# Substitutions in a nanobody against a Listeria chagasin domain protein

The target was the proteinase inhibitor I42 chagasin domain-containing protein from Listeria.

Target sequence: MSSKTVNNISVNPIKDNFFLQTDQGVTISFSNREKFNIDPKLRVEKYNSNTKKWVPVKGLIDDESGLIAGGNEKTTYYFKYWFSGIGTYRIYFEFWNSSTRKKASSLTTSTFFIK

Starting nanobody, numbered sequentially rather than by an antibody scheme: EVQLVESGGGLVQAGGSLRLSCAASGSFTLGSPLRWYRQAPGKQRELVASISDDDDTNYVDSVKGRFTISRDNAENTLYLQMNSLKPEDTAVYYCWDKGGGRPGSGYWGQGTQVTVSS

Structure prediction before any mutation:
Amino acid sequence: MSSKTVNNISVNPIKDNFFLQTDQGVTISFSNREKFNIDPKLRVEKYNSNTKKWVPVKGLIDDESGLIAGGNEKTTYYFKYWFSGIGTYRIYFEFWNSSTRKKASSLTTSTFFIK
Amino acid sequence: EVQLVESGGGLVQAGGSLRLSCAASGSFTLGSPLRWYRQAPGKQRELVASISDDDDTNYVDSVKGRFTISRDNAENTLYLQMNSLKPEDTAVYYCWDKGGGRPGSGYWGQGTQVTVSS
Repeated sequence: MSSKTVNNISVNPIKDNFFLQTDQGVTISFSNREKFNIDPKLRVEKYNSNTKKWVPVKGLIDDESGLIAGGNEKTTYYFKYWFSGIGTYRIYFEFWNSSTRKKASSLTTSTFFIK
Repeated sequence: EVQLVESGGGLVQAGGSLRLSCAASGSFTLGSPLRWYRQAPGKQRELVASISDDDDTNYVDSVKGRFTISRDNAENTLYLQMNSLKPEDTAVYYCWDKGGGRPGSGYWGQGTQVTVSS
């Protein structure tokens, strides 16, 4: 339930459990309270319970689209393109300033589950 | 996979109104934000308005109170109601579907011209 916020940007999965049968993907709620637009990059990480380590599903990927300054937006990251099945996940985000093209901040979401 | 076609542009006098439409070839990407962008001659394409799947809307300051983004899921159509138009609103307007299913992808329409005369 706790919101993850660094500086003026917050990122939250909308729920703890997402279901392959009823959901299309993981829906993330963004809030950008900065005075500049941001471009997110993300790395989905899956927990390997055998090794007790977080393993990238894919490397860091540019989400292509930005979040408007002062805006709120929800985005669904489809299971079939972003995740590798049932498991325990988190997402590492980097937020890049669209104007300066420099990294403004980064954060990792709370843990969520695909069931 | 989604094809987007904008319509409703044209020539209008300052103070006038236009309603832009964006028809999707099937349905918009589920769970994706939808947006309108515009590009004036010699300028970079800029975000104008966005609408989330749960109907949260965002607008750039220059259009707040004048423009309204909306959608009709039964008609697979995104709208931009533009009121109190100014010459500064002259641009090609583009519909955009984030395509939240694929990494780094999004779907653009071909654009519709809006010209606001003084």

All structures and effects on binding described here were computed, not measured.

## Round 1: P103M

Binder P103, in CDR3, rested against target I61 and W82. Methionine was strongly disfavored by the calculation. No reliable binding pose emerged, suggesting that this hydrophobic patch suited a compact, rigid ring better than a flexible chain.

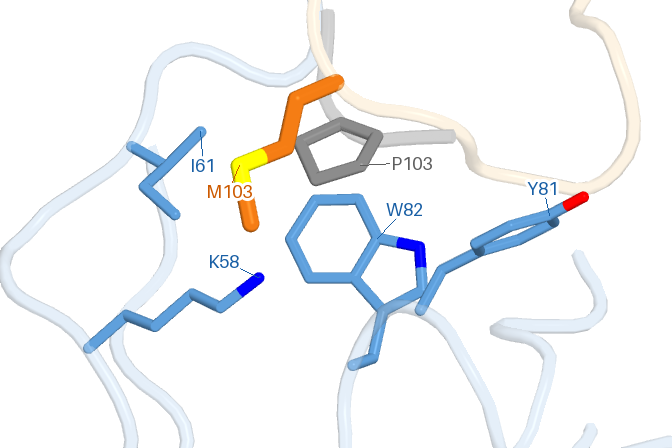
P103M near target I61, Y81 and W82, with the old side chain gray, the new one orange and target residues blue. Dashes in these pictures mark polar contacts in a single prediction; the discussion ignores those that don't recur across predictions.

## Round 2: L30F+S52F+G100Y

In CDR1, L30 touched target Q24 and hydrogen-bonded through its backbone to target Y78. S52 in CDR2 bonded to the target's K74 backbone, while G100 in CDR3 grazed its T76, Y78 and W82. The predicted effect was negative. The pose became uncertain, perhaps because one or more of the aromatic rings lacked room.

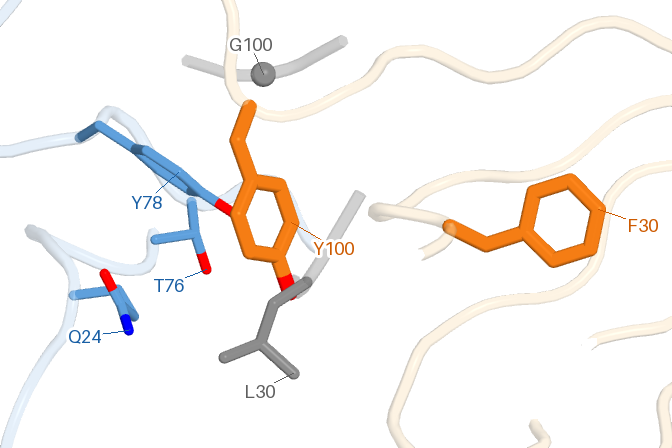
G100Y and L30F, laid onto the reference pose, near target Q24, T76 and Y78.

## Round 3: L30T

The binder's leucine beside target Q24 and Y78 became threonine. The predicted effect was neutral, so the starting design remained the reference. Threonine kept the backbone bond and added hydrogen bonds to both residues, which may have offset the lost packing.

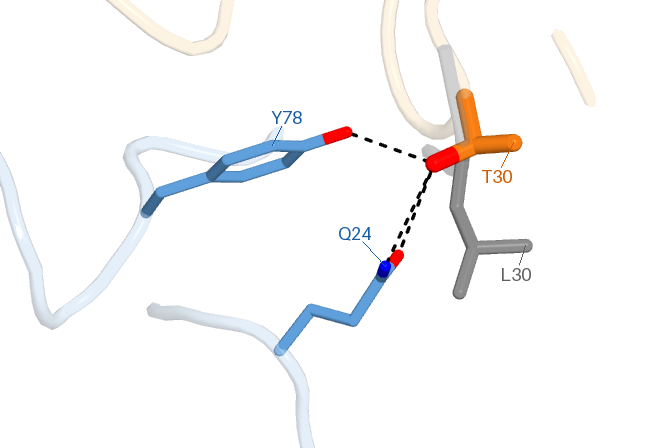
L30T beside target Q24 and Y78.

## Round 4: P33Q+S52N+K98R

P33 in CDR1 lay against target E73, and binder S52 bonded to the target's K74 backbone. K98 in CDR3 touched target T75 and held target D63 by a salt bridge and a bond to its backbone. The combination was expected to enhance affinity and became the reference.

Q33 now hydrogen-bonded to the target's K74 backbone, N52 to its E73, and R98 to its T76 backbone while keeping the salt bridge. Binder L47 and N58 gained contacts, whereas binder L30 and G31 lost backbone bonds. The longer polar side chains plausibly suited the exposed strand, though none could be credited alone.

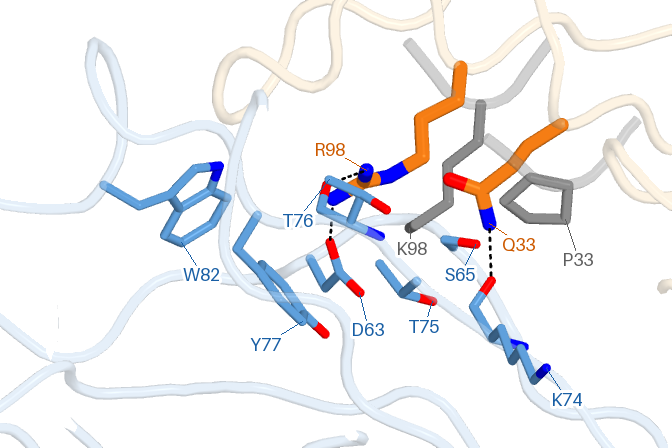
K98R and P33Q near target D63, K74, T75 and T76.

## Round 5: N58Y+Y59S+G101A

In CDR2, N58 sat against target I68 and G71 and hydrogen-bonded to the target's E73 and N72 backbone. Its neighbor Y59 brushed target I68 and A69, and the backbone of CDR3's G101 bonded to target W82. The calculation strongly disfavored the trio. With no dependable pose, the cause could not be assigned, although losing asparagine's bonds was a candidate.

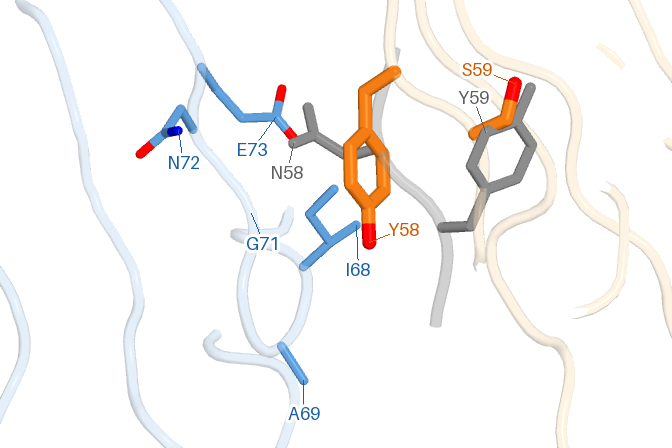
N58Y and Y59S near target I68, A69, G71 and N72.

## Round 6: N52T

Binder N52 hydrogen-bonded to target E73. Threonine was expected to reduce affinity greatly. The nanobody could not be placed reliably; the shorter, branched side chain may have missed the glutamate or fitted awkwardly beside the strand.

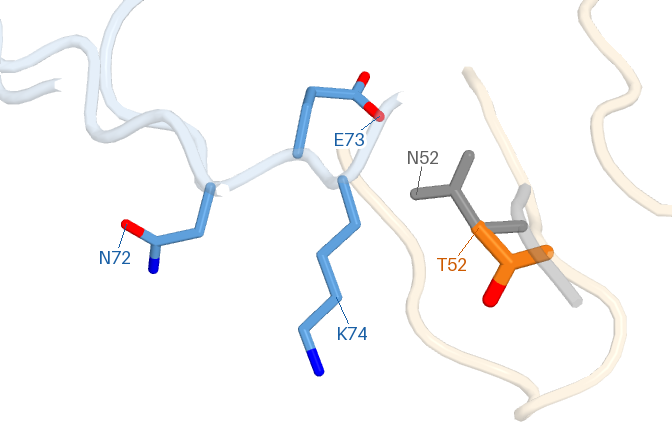
N52T beside target N72, E73 and K74.

## Round 7: S32D

S32 in CDR1 had no consistent contact with the target. The predicted effect of aspartate was positive, and it joined the reference. D32 only skimmed target Y78, so the contacts did not explain the gain.

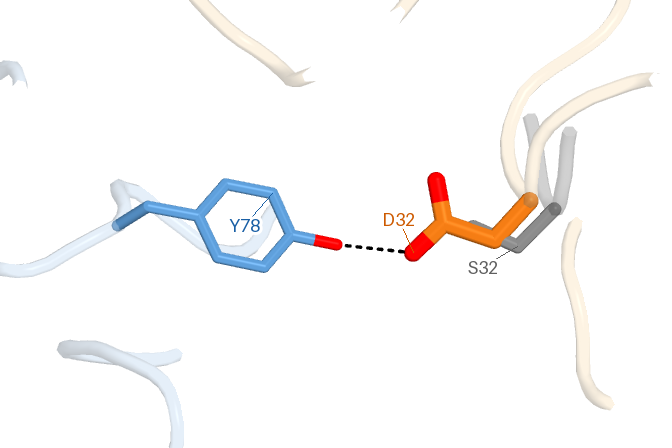
S32D beside target Y78.

## Round 8: G104S

G104 in CDR3 lightly touched target D62 and E64. Serine had a large negative predicted effect. No clear pose was found, and glycine's slight contacts offered little explanation.

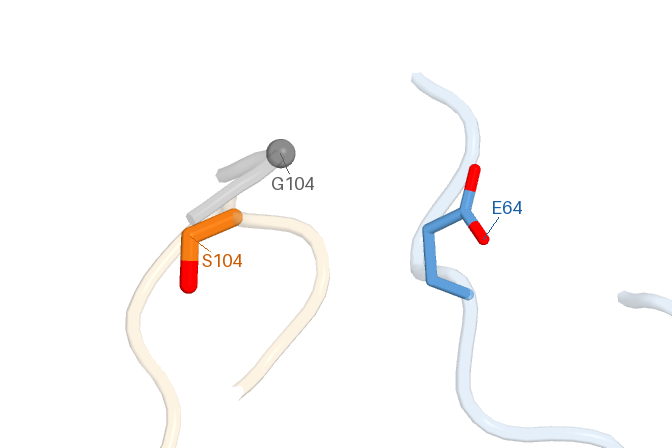
G104S beside target E64.

## Round 9: R98S

Binder R98 formed a salt bridge with target D63 and a hydrogen bond to the target's T76 backbone. The calculation heavily disfavored serine. The pose was unresolved, probably because a short, neutral side chain could not supply the reach and charge of arginine or lysine.

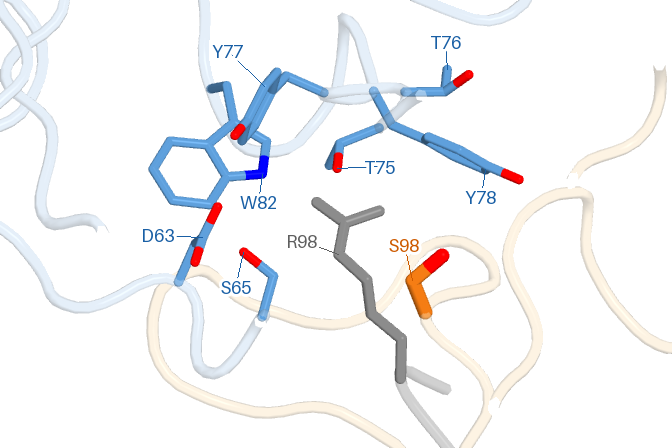
R98S near target D63, T75 and T76.

## Round 10: R102A

R102 in CDR3 leaned on target Y81, in a helix. Trimming it to alanine was favored by the calculation, giving a new reference.

Alanine still packed against that tyrosine, suggesting that arginine's length and charge were unnecessary. Binder Q33 gained hydrogen bonds to target S65 and E73 but lost its packing with target T75. Binder S50 lost a bond to target E73, and binder D54 its salt bridge to target K74. The benefit may therefore have involved rearrangement far from the substitution.

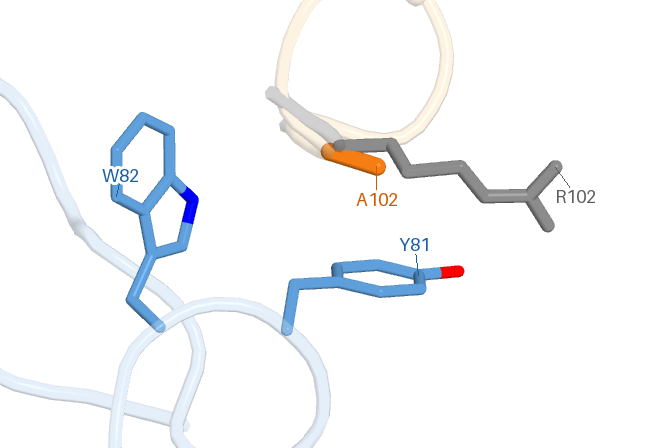
R102A beside target Y81 and W82.

## Round 11: N58Y

Binder N58, nestled against the target's I68 and G71 and bonded to its N72 backbone, was now changed alone. Tyrosine was expected to reduce affinity sharply. No trustworthy pose remained, suggesting too little space for a ring. This substitution alone could have accounted for round 5.

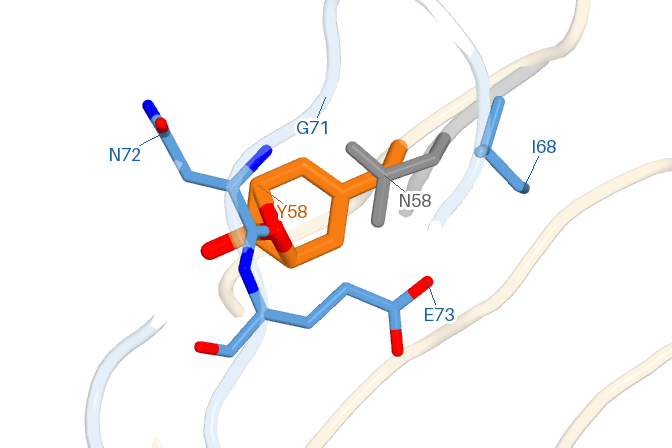
N58Y near target I68, G71, N72 and E73.

## Round 12: Q33Y

Binder Q33 hydrogen-bonded to the target's S65, E73, T75 and K74 backbone. For tyrosine, the predicted effect was negative.

The ring lay against target T75 and bonded to target T76. Binder S50 and N58 gained bonds to target E73, but binder D32 lost one it had by now formed with target Y78, and binder R35 lost one to the target's G66 backbone. Glutamine's amide, both donor and acceptor, apparently fitted this polar site better.

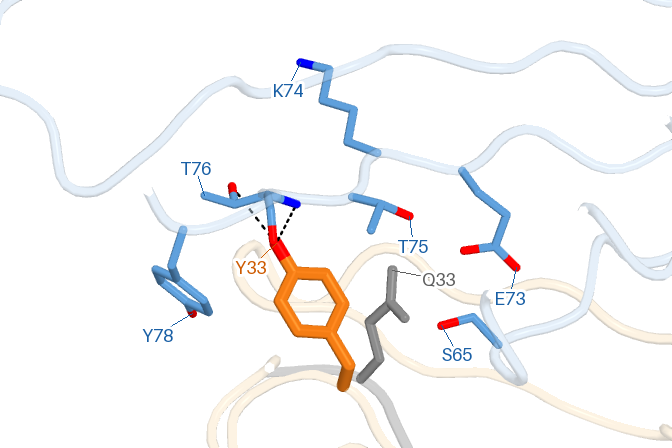
Q33Y near target S65, E73, K74, T75 and T76.

## Round 13: N58L+W96H+G104K

Binder N58 bonded to the target's N72 backbone. In CDR3, W96 covered target E64 and S65, and G104 grazed the same glutamate. Together the substitutions were strongly disfavored by the calculation. The pose was uncertain. Leucine could not reproduce the amide's bond and histidine offered less packing surface, but any of the three might have been responsible.

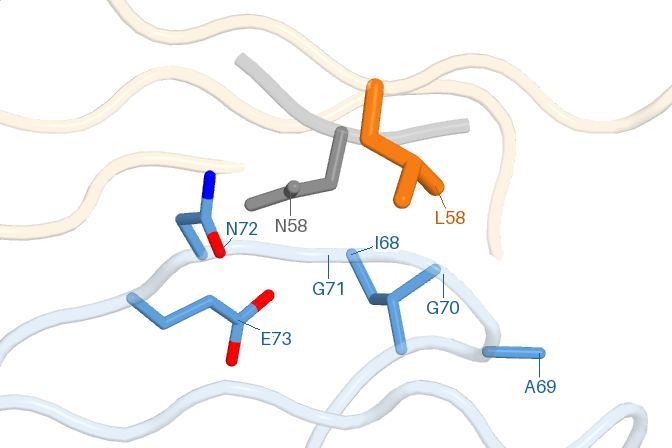
N58L near target I68, G71 and N72.

## Round 14: G104Y

Binder G104 made only glancing contact with target E64. Tyrosine left predicted affinity about unchanged and was not kept. It packed against target I61 and D62, and the backbone of binder G106 bonded to target E64. Extra contacts thus brought no evident gain, and size alone could not explain serine's result in round 8.

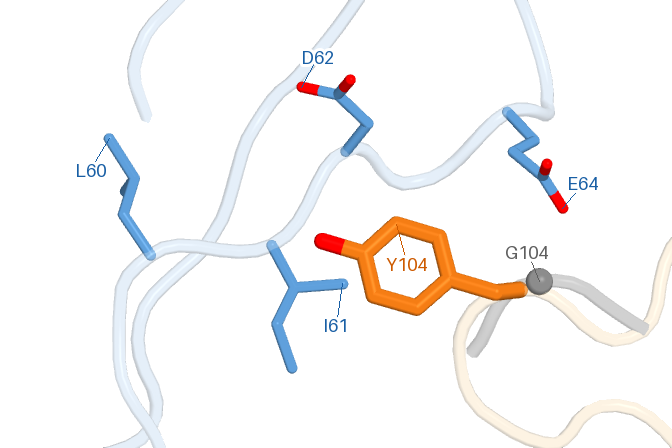
G104Y near target I61, D62 and E64.

## Round 15: R98I+G100N+P103L

Within CDR3, R98 bonded to the target's T76 backbone, G100 brushed its Y78 and Y81, and P103 rested on its I61 and W82. The predicted effect was strongly negative. No convincing pose formed. Rounds 1 and 9 pointed to the loss of proline or arginine as a likely cause, without separating them here.

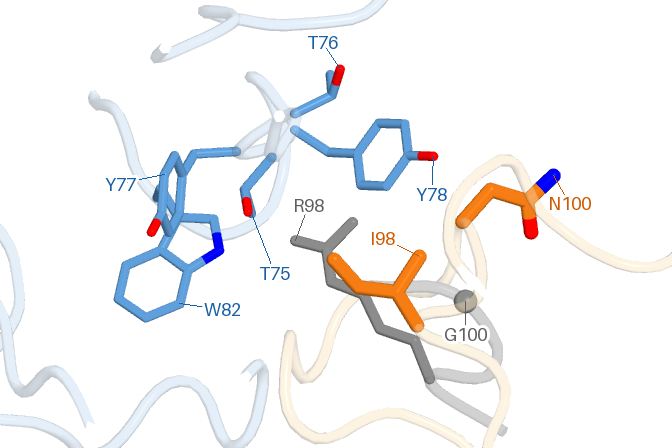
R98I and G100N near target T76, Y78 and W82.

## Round 16: D32H+R35K+A102P

Binder D32 hydrogen-bonded to target Y78, and binder A102 touched target Y81. R35 in CDR1 bonded to the target's S65 and G66 backbone and formed a salt bridge with its E73. This set was expected to reduce affinity substantially.

K35 kept the hydrogen bonds but lost the salt bridge, H32 merely grazed target Y78, and P102 retained the packing. Binder R98 traded its bond to target T76 for contacts with target D63 and T75, binder Y37 gained a bond to target G66, and binder G101 lost its bond to target W82. The missing polar links plausibly outweighed the new ones, although no substitution was tested alone.

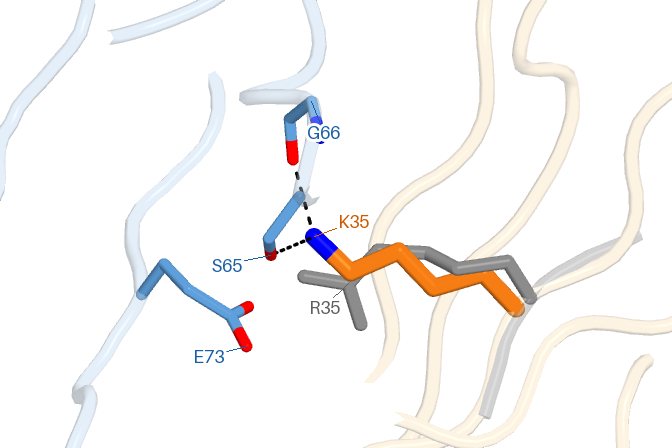
R35K beside target S65, G66 and E73.

## Round 17: G106K

G106 in CDR3 scarcely reached target E64. Lysine was strongly disfavored by the calculation. It lay against the glutamate without forming a salt bridge, a contact that did not explain the decline.

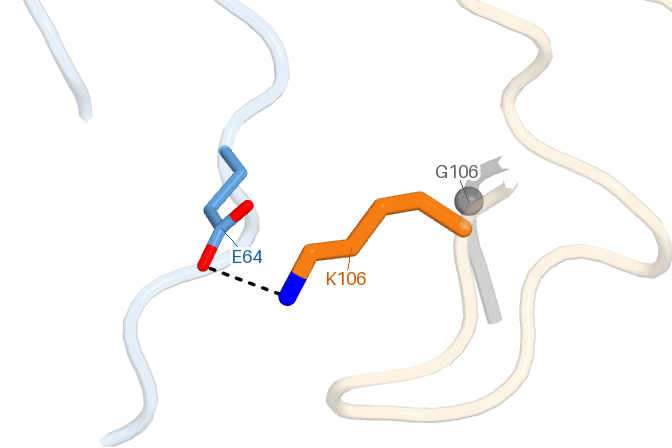
G106K beside target E64.

## The resulting design and what the target favored

The best design carried S32D+P33Q+S52N+K98R+R102A, which together were expected to enhance affinity greatly over the start. Its interface was modelled with confidence.

Final sequence: EVQLVESGGGLVQAGGSLRLSCAASGSFTLGDQLRWYRQAPGKQRELVASINDDDDTNYVDSVKGRFTISRDNAENTLYLQMNSLKPEDTAVYYCWDRGGGAPGSGYWGQGTQVTVSS

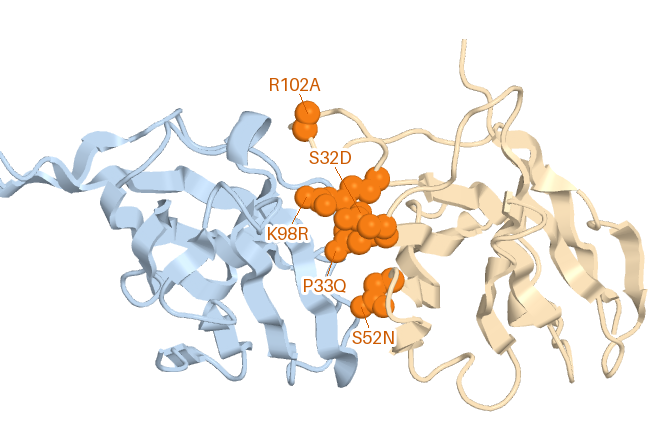
The final complex, with the target pale blue, the binder pale orange and side chains that differ from the start as orange spheres.

The predictions favored polar side chains facing the target's loop and strand from S65 to T76. On the binder, that meant amides at 33, 52 and 58 and arginines at 35 and 98, most of them bonding to the target's backbone, with aspartate at 32 beside target Y78. Against the target's hydrophobic I61, Y81 and W82, they favored the compact CDR3 stretch G101, A102 and P103. Binder W96 and framework L47 added packing, and framework Q44 bonded to target S98, S99 and R101, though none of these three was varied alone.

The predictions argued against tyrosine at binder positions 33 and 58, threonine at 52, serine at 98 or 104, methionine at 103 and lysine at 106. Keeping the polar network and the compact CDR3 tip appeared to matter more than adding aromatic bulk.